How does a small helical protein cover a surface where greasy and charged side chains lie close together? This site on the transcription elongation factor GreA, from the Parcubacteria group, mixes leucines, tyrosines and prolines with lysines and acidic residues. Every effect described here is a judgement on a computed structure, and nothing has been measured.

Target sequence: MSQQIYLTKEKYEELKKELKERETIIRQKIAEDLKHAKEMGDLSENAAYSQAKNDKAFNDGKIMELEYILNHCEIIEKSEKNDKVEIGSTVKLQDENNKILEYKIVGPEESDPLKNLISYQSPLGQKLLNKKECEEIKLEKPDKTFKKYKIISIN

Starting binder: QSKIEKRLKFLEELMEKYKKEYPGLSEEELEEIEDKGFIYAYAAGVDTPEEYEAFAEFMEKLFEEAKNR

A model of the two together, with the target as the first chain:
Amino acid sequence: MSQQIYLTKEKYEELKKELKERETIIRQKIAEDLKHAKEMGDLSENAAYSQAKNDKAFNDGKIMELEYILNHCEIIEKSEKNDKVEIGSTVKLQDENNKILEYKIVGPEESDPLKNLISYQSPLGQKLLNKKECEEIKLEKPDKTFKKYKIISIN
Amino acid sequence: QSKIEKRLKFLEELMEKYKKEYPGLSEEELEEIEDKGFIYAYAAGVDTPEEYEAFAEFMEKLFEEAKNR
Repeated sequence: MSQQIYLTKEKYEELKKELKERETIIRQKIAEDLKHAKEMGDLSENAAYSQAKNDKAFNDGKIMELEYILNHCEIIEKSEKNDKVEIGSTVKLQDENNKILEYKIVGPEESDPLKNLISYQSPLGQKLLNKKECEEIKLEKPDKTFKKYKIISIN
Repeated sequence: QSKIEKRLKFLEELMEKYKKEYPGLSEEELEEIEDKGFIYAYAAGVDTPEEYEAFAEFMEKLFEEAKNR
């Protein structure tokens, strides 16, 4: 996987804060949980110790993930011109029935299609990137016909 | 490309399944539900078993909401 990771500055700072918390506060809490589990009874208190070990493994995995993202991302800022769809853009689409749909182009880590946040890596996001107002996209339907959407605003 | 075809076939299967389970919906309601599923297939990552399950849950919620109007 060699796709470039893009983050807004706001998201970058958010992830950086999470990494710091996981390396300090959370790691310390897990270390205390491990120590407490051993003190309660090394004879058979496996549940508390097992849970603390699982918490450590999960936290260590998240730290590695966050370090990778933060060390391999490119910070982008949405331009003020709104001339074309870019990462961070909010796009209004009009379908053939004149229904209006609105989506914001975000990174895969923020993606939530239920909240109209679509990844720039998604097929829909890819079709929208770099398009201009009044341009169309086509999505293939199961019957091999196309459904057309016109970009009516970019913000 | 073939991933989108698989997702769209899955959507067709879900529509047939839930049409039978929710028989009182109008053609307009069914069309609206299918349109939302169609967009979901293009907007979401639906490649893992867990993601296909999430797709099915999304579609079921749409049918439930339409039934309860």

Each step alters the parent, the best design so far, which changes only when a variant outperforms it.

How would you characterise the outcome of Y42H? Predicted binding is impaired. Tyr42, on the binder's second helix, lies against target Leu139 and hydrogen-bonds to the backbones of Leu124 and Glu140. Histidine preserves these contacts, although binder Ile4 leaves target Pro123. The smaller, more polar ring may suit this greasy patch less well.

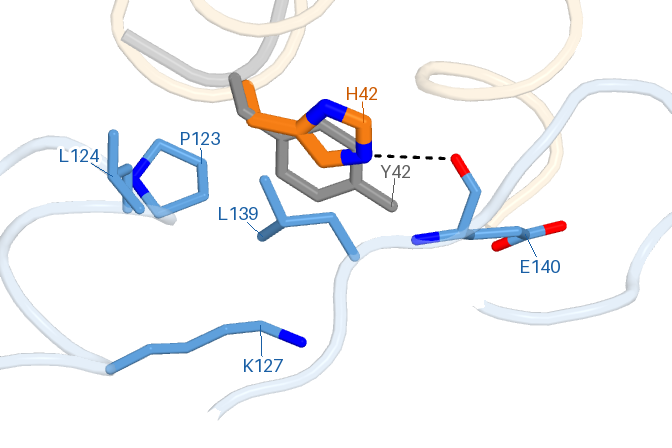
Y42H beside target Leu124, Leu139 and Glu140, with the old side chain gray, the new one orange and target residues blue. Here and below, any dashes link polar atoms that lie close in one sampled model; the text goes by what most predictions agree on, which may be fewer bonds.

Is the F38S+I39W variant a weaker or stronger partner? Far weaker, the prediction suggests, with no reliable placement on the target. In the parent's second helix, Phe38 covers target Leu139, Glu140, Lys141 and Lys147, while Ile39 meets Tyr103 and Tyr149. Serine may cover too little, or tryptophan may crowd its site.

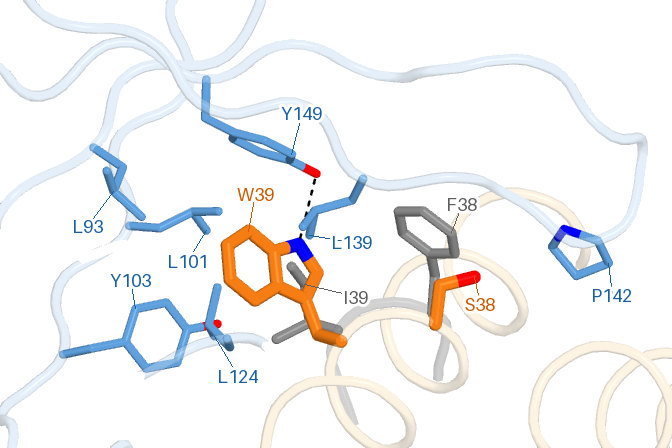
F38S+I39W near target Tyr103, Leu139 and Tyr149.

If I39V+Y42F were made, would you expect a stronger or weaker binder? Neither; the modelled result is comparable. Valine still reaches target Tyr103 and Tyr149. Phenylalanine, lacking a hydroxyl, gives up the hydrogen bond to target Glu140 but adds packing against Pro123 and Leu124, which may compensate.

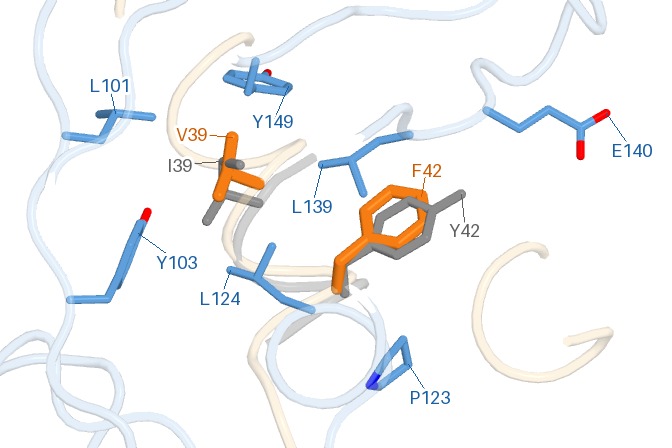
I39V+Y42F among target Tyr103, Pro123, Leu124 and Leu139.

What happens to binding with E12M+A43R? It is predicted to suffer. Methionine in the first helix touches target Pro142, as glutamate did. Arginine in the second keeps alanine's contact with target Ile118, reaches Tyr103 and Pro113, and hydrogen-bonds to the latter's backbone. However, binder Ile39 loses both target tyrosines and Ile4 loses Pro123, so the long side chain may displace its neighbours.

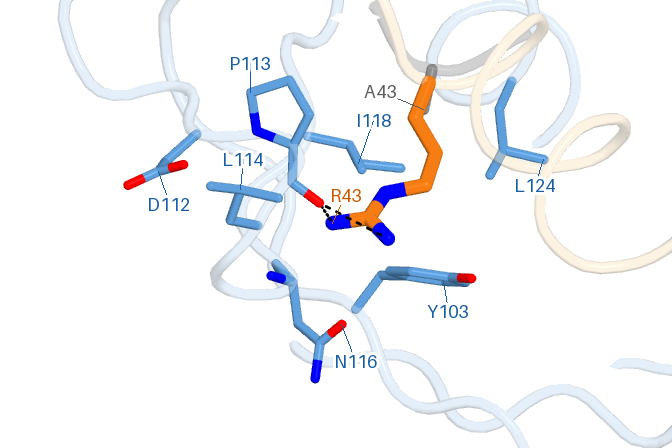
A43R beside target Tyr103, Pro113 and Ile118.

Does E5D+I39V make a weaker or stronger partner? Apparently neither, as computed. The shorter aspartate in the binder's first helix retains the salt bridge to target Lys144, and valine again meets Tyr103 and Tyr149. Both positions seem to tolerate a modest trim.

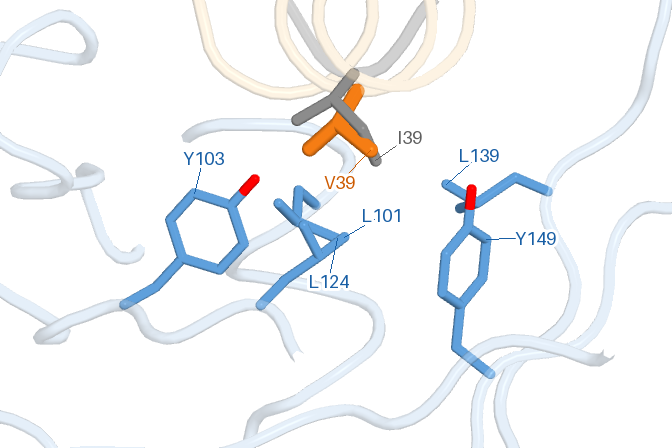
I39V near target Tyr103 and Tyr149.

With F38L, would you call the result stronger or weaker? Stronger, by prediction, and it becomes the parent. Leucine keeps target Leu139, Lys141 and Lys147 while releasing Glu140. Binder Tyr42 now rests on target Lys127, and binder Asp35 on Lys147. A smaller hydrophobic group may let the helix settle better, outweighing Asp35's approach to the like-charged target Asp95 and the loss of binder Glu5's salt bridge.

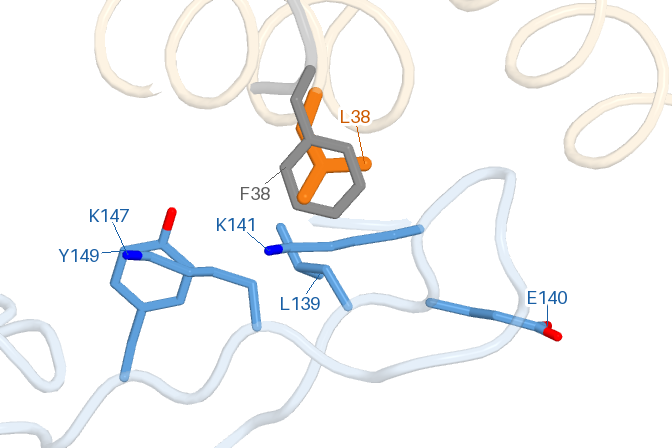
F38L beside target Leu139, Lys141 and Lys147.

How would you describe the effect of L8Q+Y42K? Predicted binding is severely impaired, and no dependable complex emerges. Leu8, in the binder's first helix, had covered target Pro142, while Tyr42 lay across Leu124, Lys127 and Leu139. Both replacements put polar groups at nonpolar contacts, and lysine brings a positive charge near target Lys127; either substitution could be responsible.

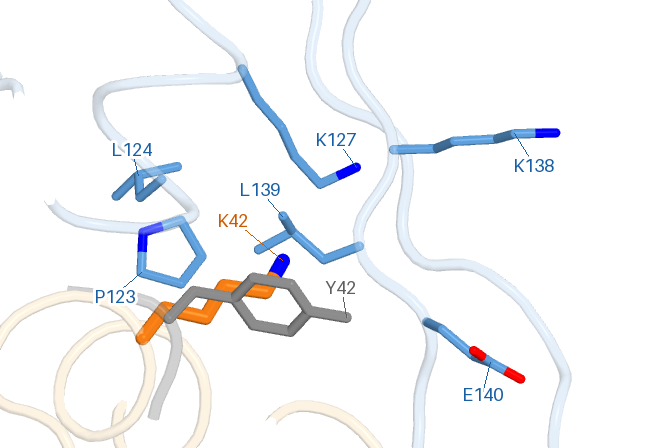
Y42K laid onto the parent's pose, near target Leu124, Lys127 and Leu139.

Is the Y42F variant weaker or stronger? Weaker, it appears from the model. The ring keeps its packing on target Leu124, Lys127 and Leu139 but forfeits the hydrogen bond to Glu140. This suggests that the hydroxyl helps. Its removal was tolerated alongside I39V in the earlier parent, perhaps because the ring gained packing there, whereas here it gains none.

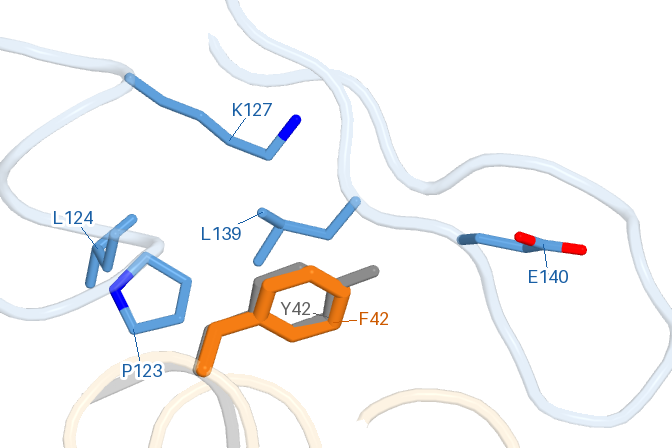
Y42F near target Leu124, Leu139 and Glu140.

If I4M+I39L were introduced, which way would binding move? Toward stronger predicted binding, and this pair is carried forward. Methionine in the first helix maintains the contact with target Pro123. Leucine stays against target Tyr103 and Tyr149 while exchanging Leu124 for Leu101, and binder Ala44 gains target Pro113. The hydrophobic fit may be better, but neither substitution can be credited alone.

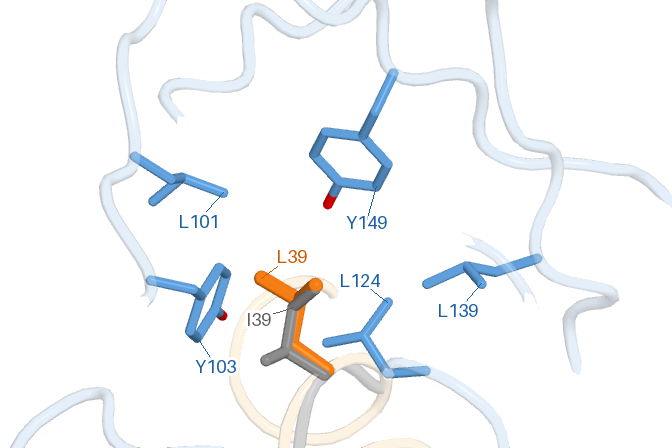
I39L among target Leu101, Tyr103 and Tyr149.

How would you characterise the outcome of E12I+A43D? Modelled binding is impaired. Isoleucine retains the contact with target Pro142. Aspartate keeps target Ile118 but trades Leu124 for Pro113, while binder Leu39 loses target Leu101 and Tyr103, and binder Tyr42 loses Pro123. A charge in this nonpolar spot is a plausible cause, echoing arginine, though both variants also change position 12.

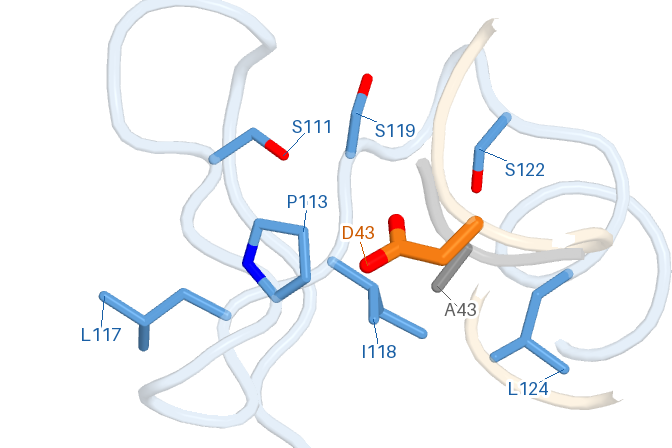
A43D near target Pro113, Ile118 and Leu124.

Is L39I+A43V a weaker or stronger partner? The prediction says neither. Isoleucine swaps target Leu101 for Leu124 and keeps both tyrosines. Valine retains target Ile118 and Leu124 and picks up Pro113 as binder Ala44 lets it go. Modest nonpolar side chains seem able to share this surface in different ways.

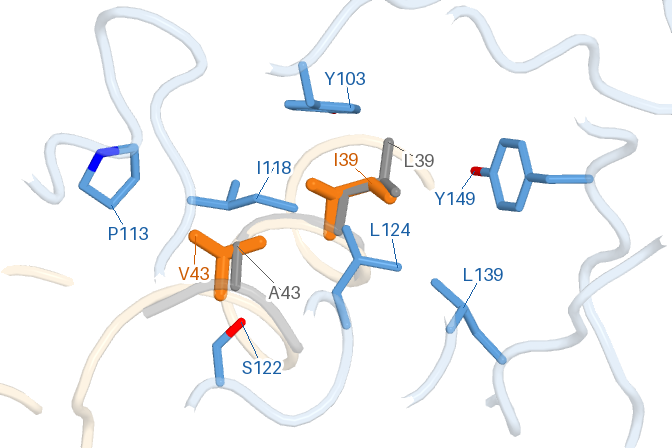
L39I+A43V among target Tyr103, Pro113, Ile118 and Leu124.

Would you expect L11E+L39F to bind more strongly or more weakly? Much more weakly, in the model. Position 11, in the first helix, only grazes target Pro142 before and after. Phenylalanine adds target Leu93, Leu124 and Leu139 to leucine's contacts, but binder Leu38 loses target Lys147, binder Tyr42 loses Pro123, and salt bridges rearrange. The ring may wedge the helix out of place, or glutamate may unsettle the binder's own fold.

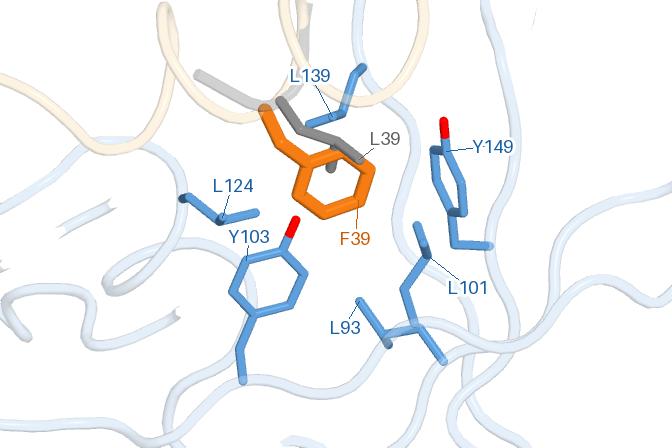
L39F among target Leu93, Leu101, Tyr103 and Tyr149.

What does R7H+L11I do to binding? It impairs it, by prediction. In the first helix, histidine loses arginine's faint touch on target Pro123, while isoleucine sits more firmly on Pro142. Binder Leu8 gains target Glu140 and Lys141, and binder Leu38 loses Lys147. These mixed shifts offer no clear explanation.

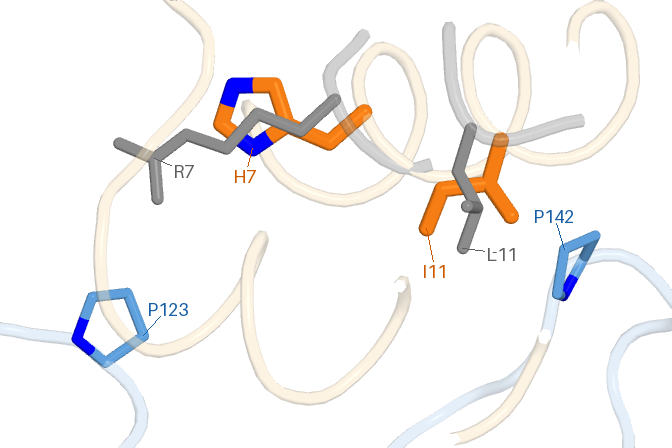
R7H+L11I near target Pro123 and Pro142.

Is the K36A+G45N variant weaker or stronger? Stronger, as computed, so it becomes the parent. Neither position 36, in the second helix, nor position 45, in the following loop, steadily touches the target before or after. Binder Tyr40 even loses target Pro113. The contacts do not explain the gain, which may arise within the binder's fold.

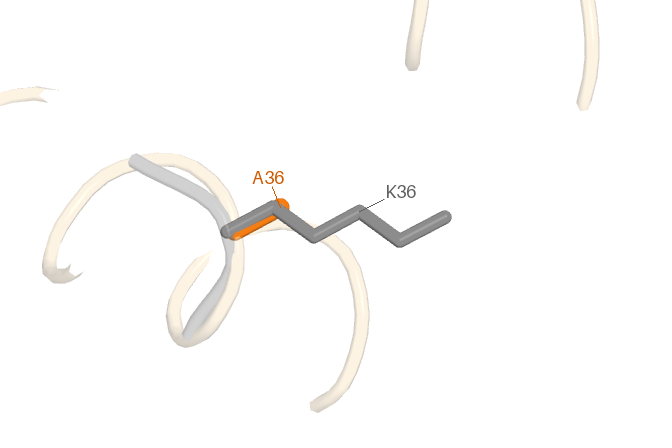
K36A, with no target residue close enough to draw.

If K6R+E21K were made, would the binder be stronger or weaker? Neither; predicted binding is comparable. Position 6 in the first helix and position 21 in a loop have no lasting target contact in either design, which probably explains why even a charge reversal passes unnoticed.

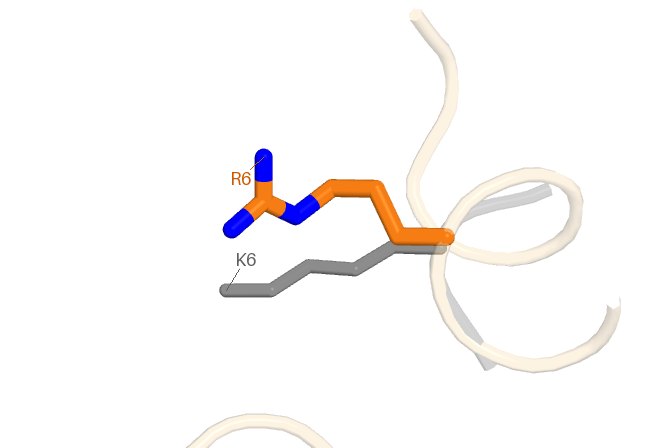
K6R, with no target residue near enough to show.

How would you describe the outcome of L38R+Y42K? Binding is predicted to be greatly impaired, with no trustworthy bound arrangement. Binder Leu38 had lain against target Leu139, Lys141 and Lys147, and Tyr42 against Pro123, Leu124, Lys127 and Leu139. The replacements probably sacrifice hydrophobic cover while facing positive charges with more positive charge.

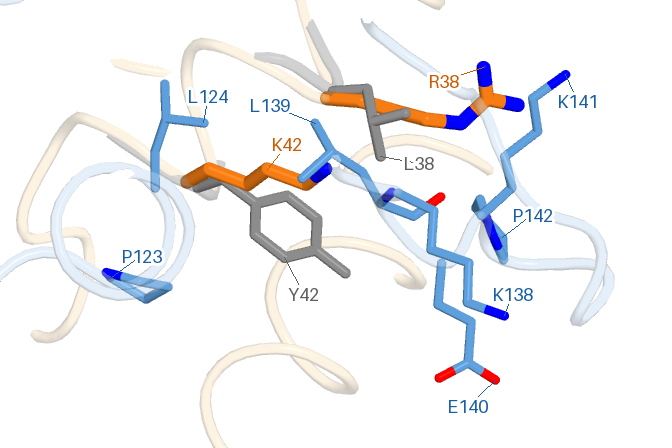
L38R+Y42K laid onto the parent's pose, near target Leu124, Leu139 and Lys141.

Does E21K+E57D give a weaker or stronger partner? Apparently neither, according to the model. Loop position 21 and position 57 in the third helix make no steady target contact before or after, so there seems little for them to disturb.

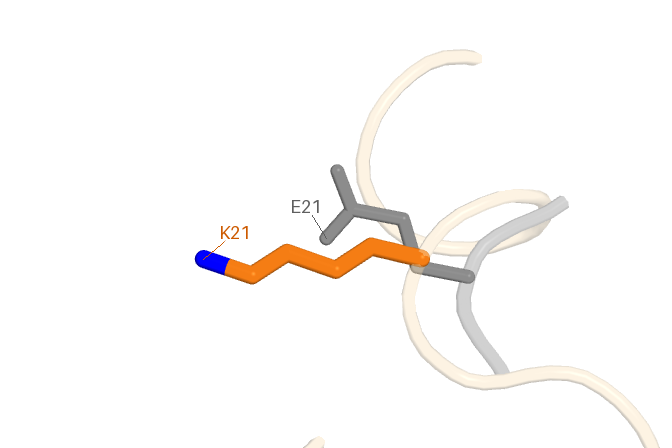
E21K, with no target residue within drawing range.

The best design overall carries I4M+K36A+F38L+I39L+G45N. It is predicted to bind far better than the starting design, through a confidently modelled interface.

Final binder: QSKMEKRLKFLEELMEKYKKEYPGLSEEELEEIEDAGLLYAYAANVDTPEEYEAFAEFMEKLFEEAKNR

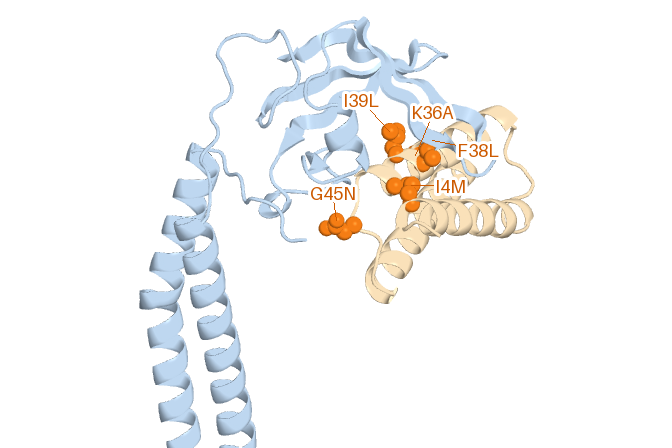
The final complex, with the target pale blue, the binder pale orange and side chains that differ from the start as orange spheres.

What, then, does this target want? The predictions favor a second helix with moderately sized hydrophobic side chains: leucine at 38 against target Leu139 and the stems of Lys141 and Lys147, and leucine or a similar aliphatic residue at 39 against Tyr103 and Tyr149. They favor tyrosine at 42, combining ring packing with a hydrogen bond to target Glu140, and alanine or perhaps valine at 43 beside Ile118. Binder Met4, Leu8 and Phe58 supply flanking nonpolar contacts with target Pro123, Pro142 and Leu114 respectively, and binder Asp35 pairs with Lys147.

The predictions disfavor charges at 38, 42 and 43, serine at 38 and large aromatic rings at 39, although all of that evidence comes from paired substitutions. They also caution against choosing a side chain just because it reaches more of the target, since its neighbours can lose their hold.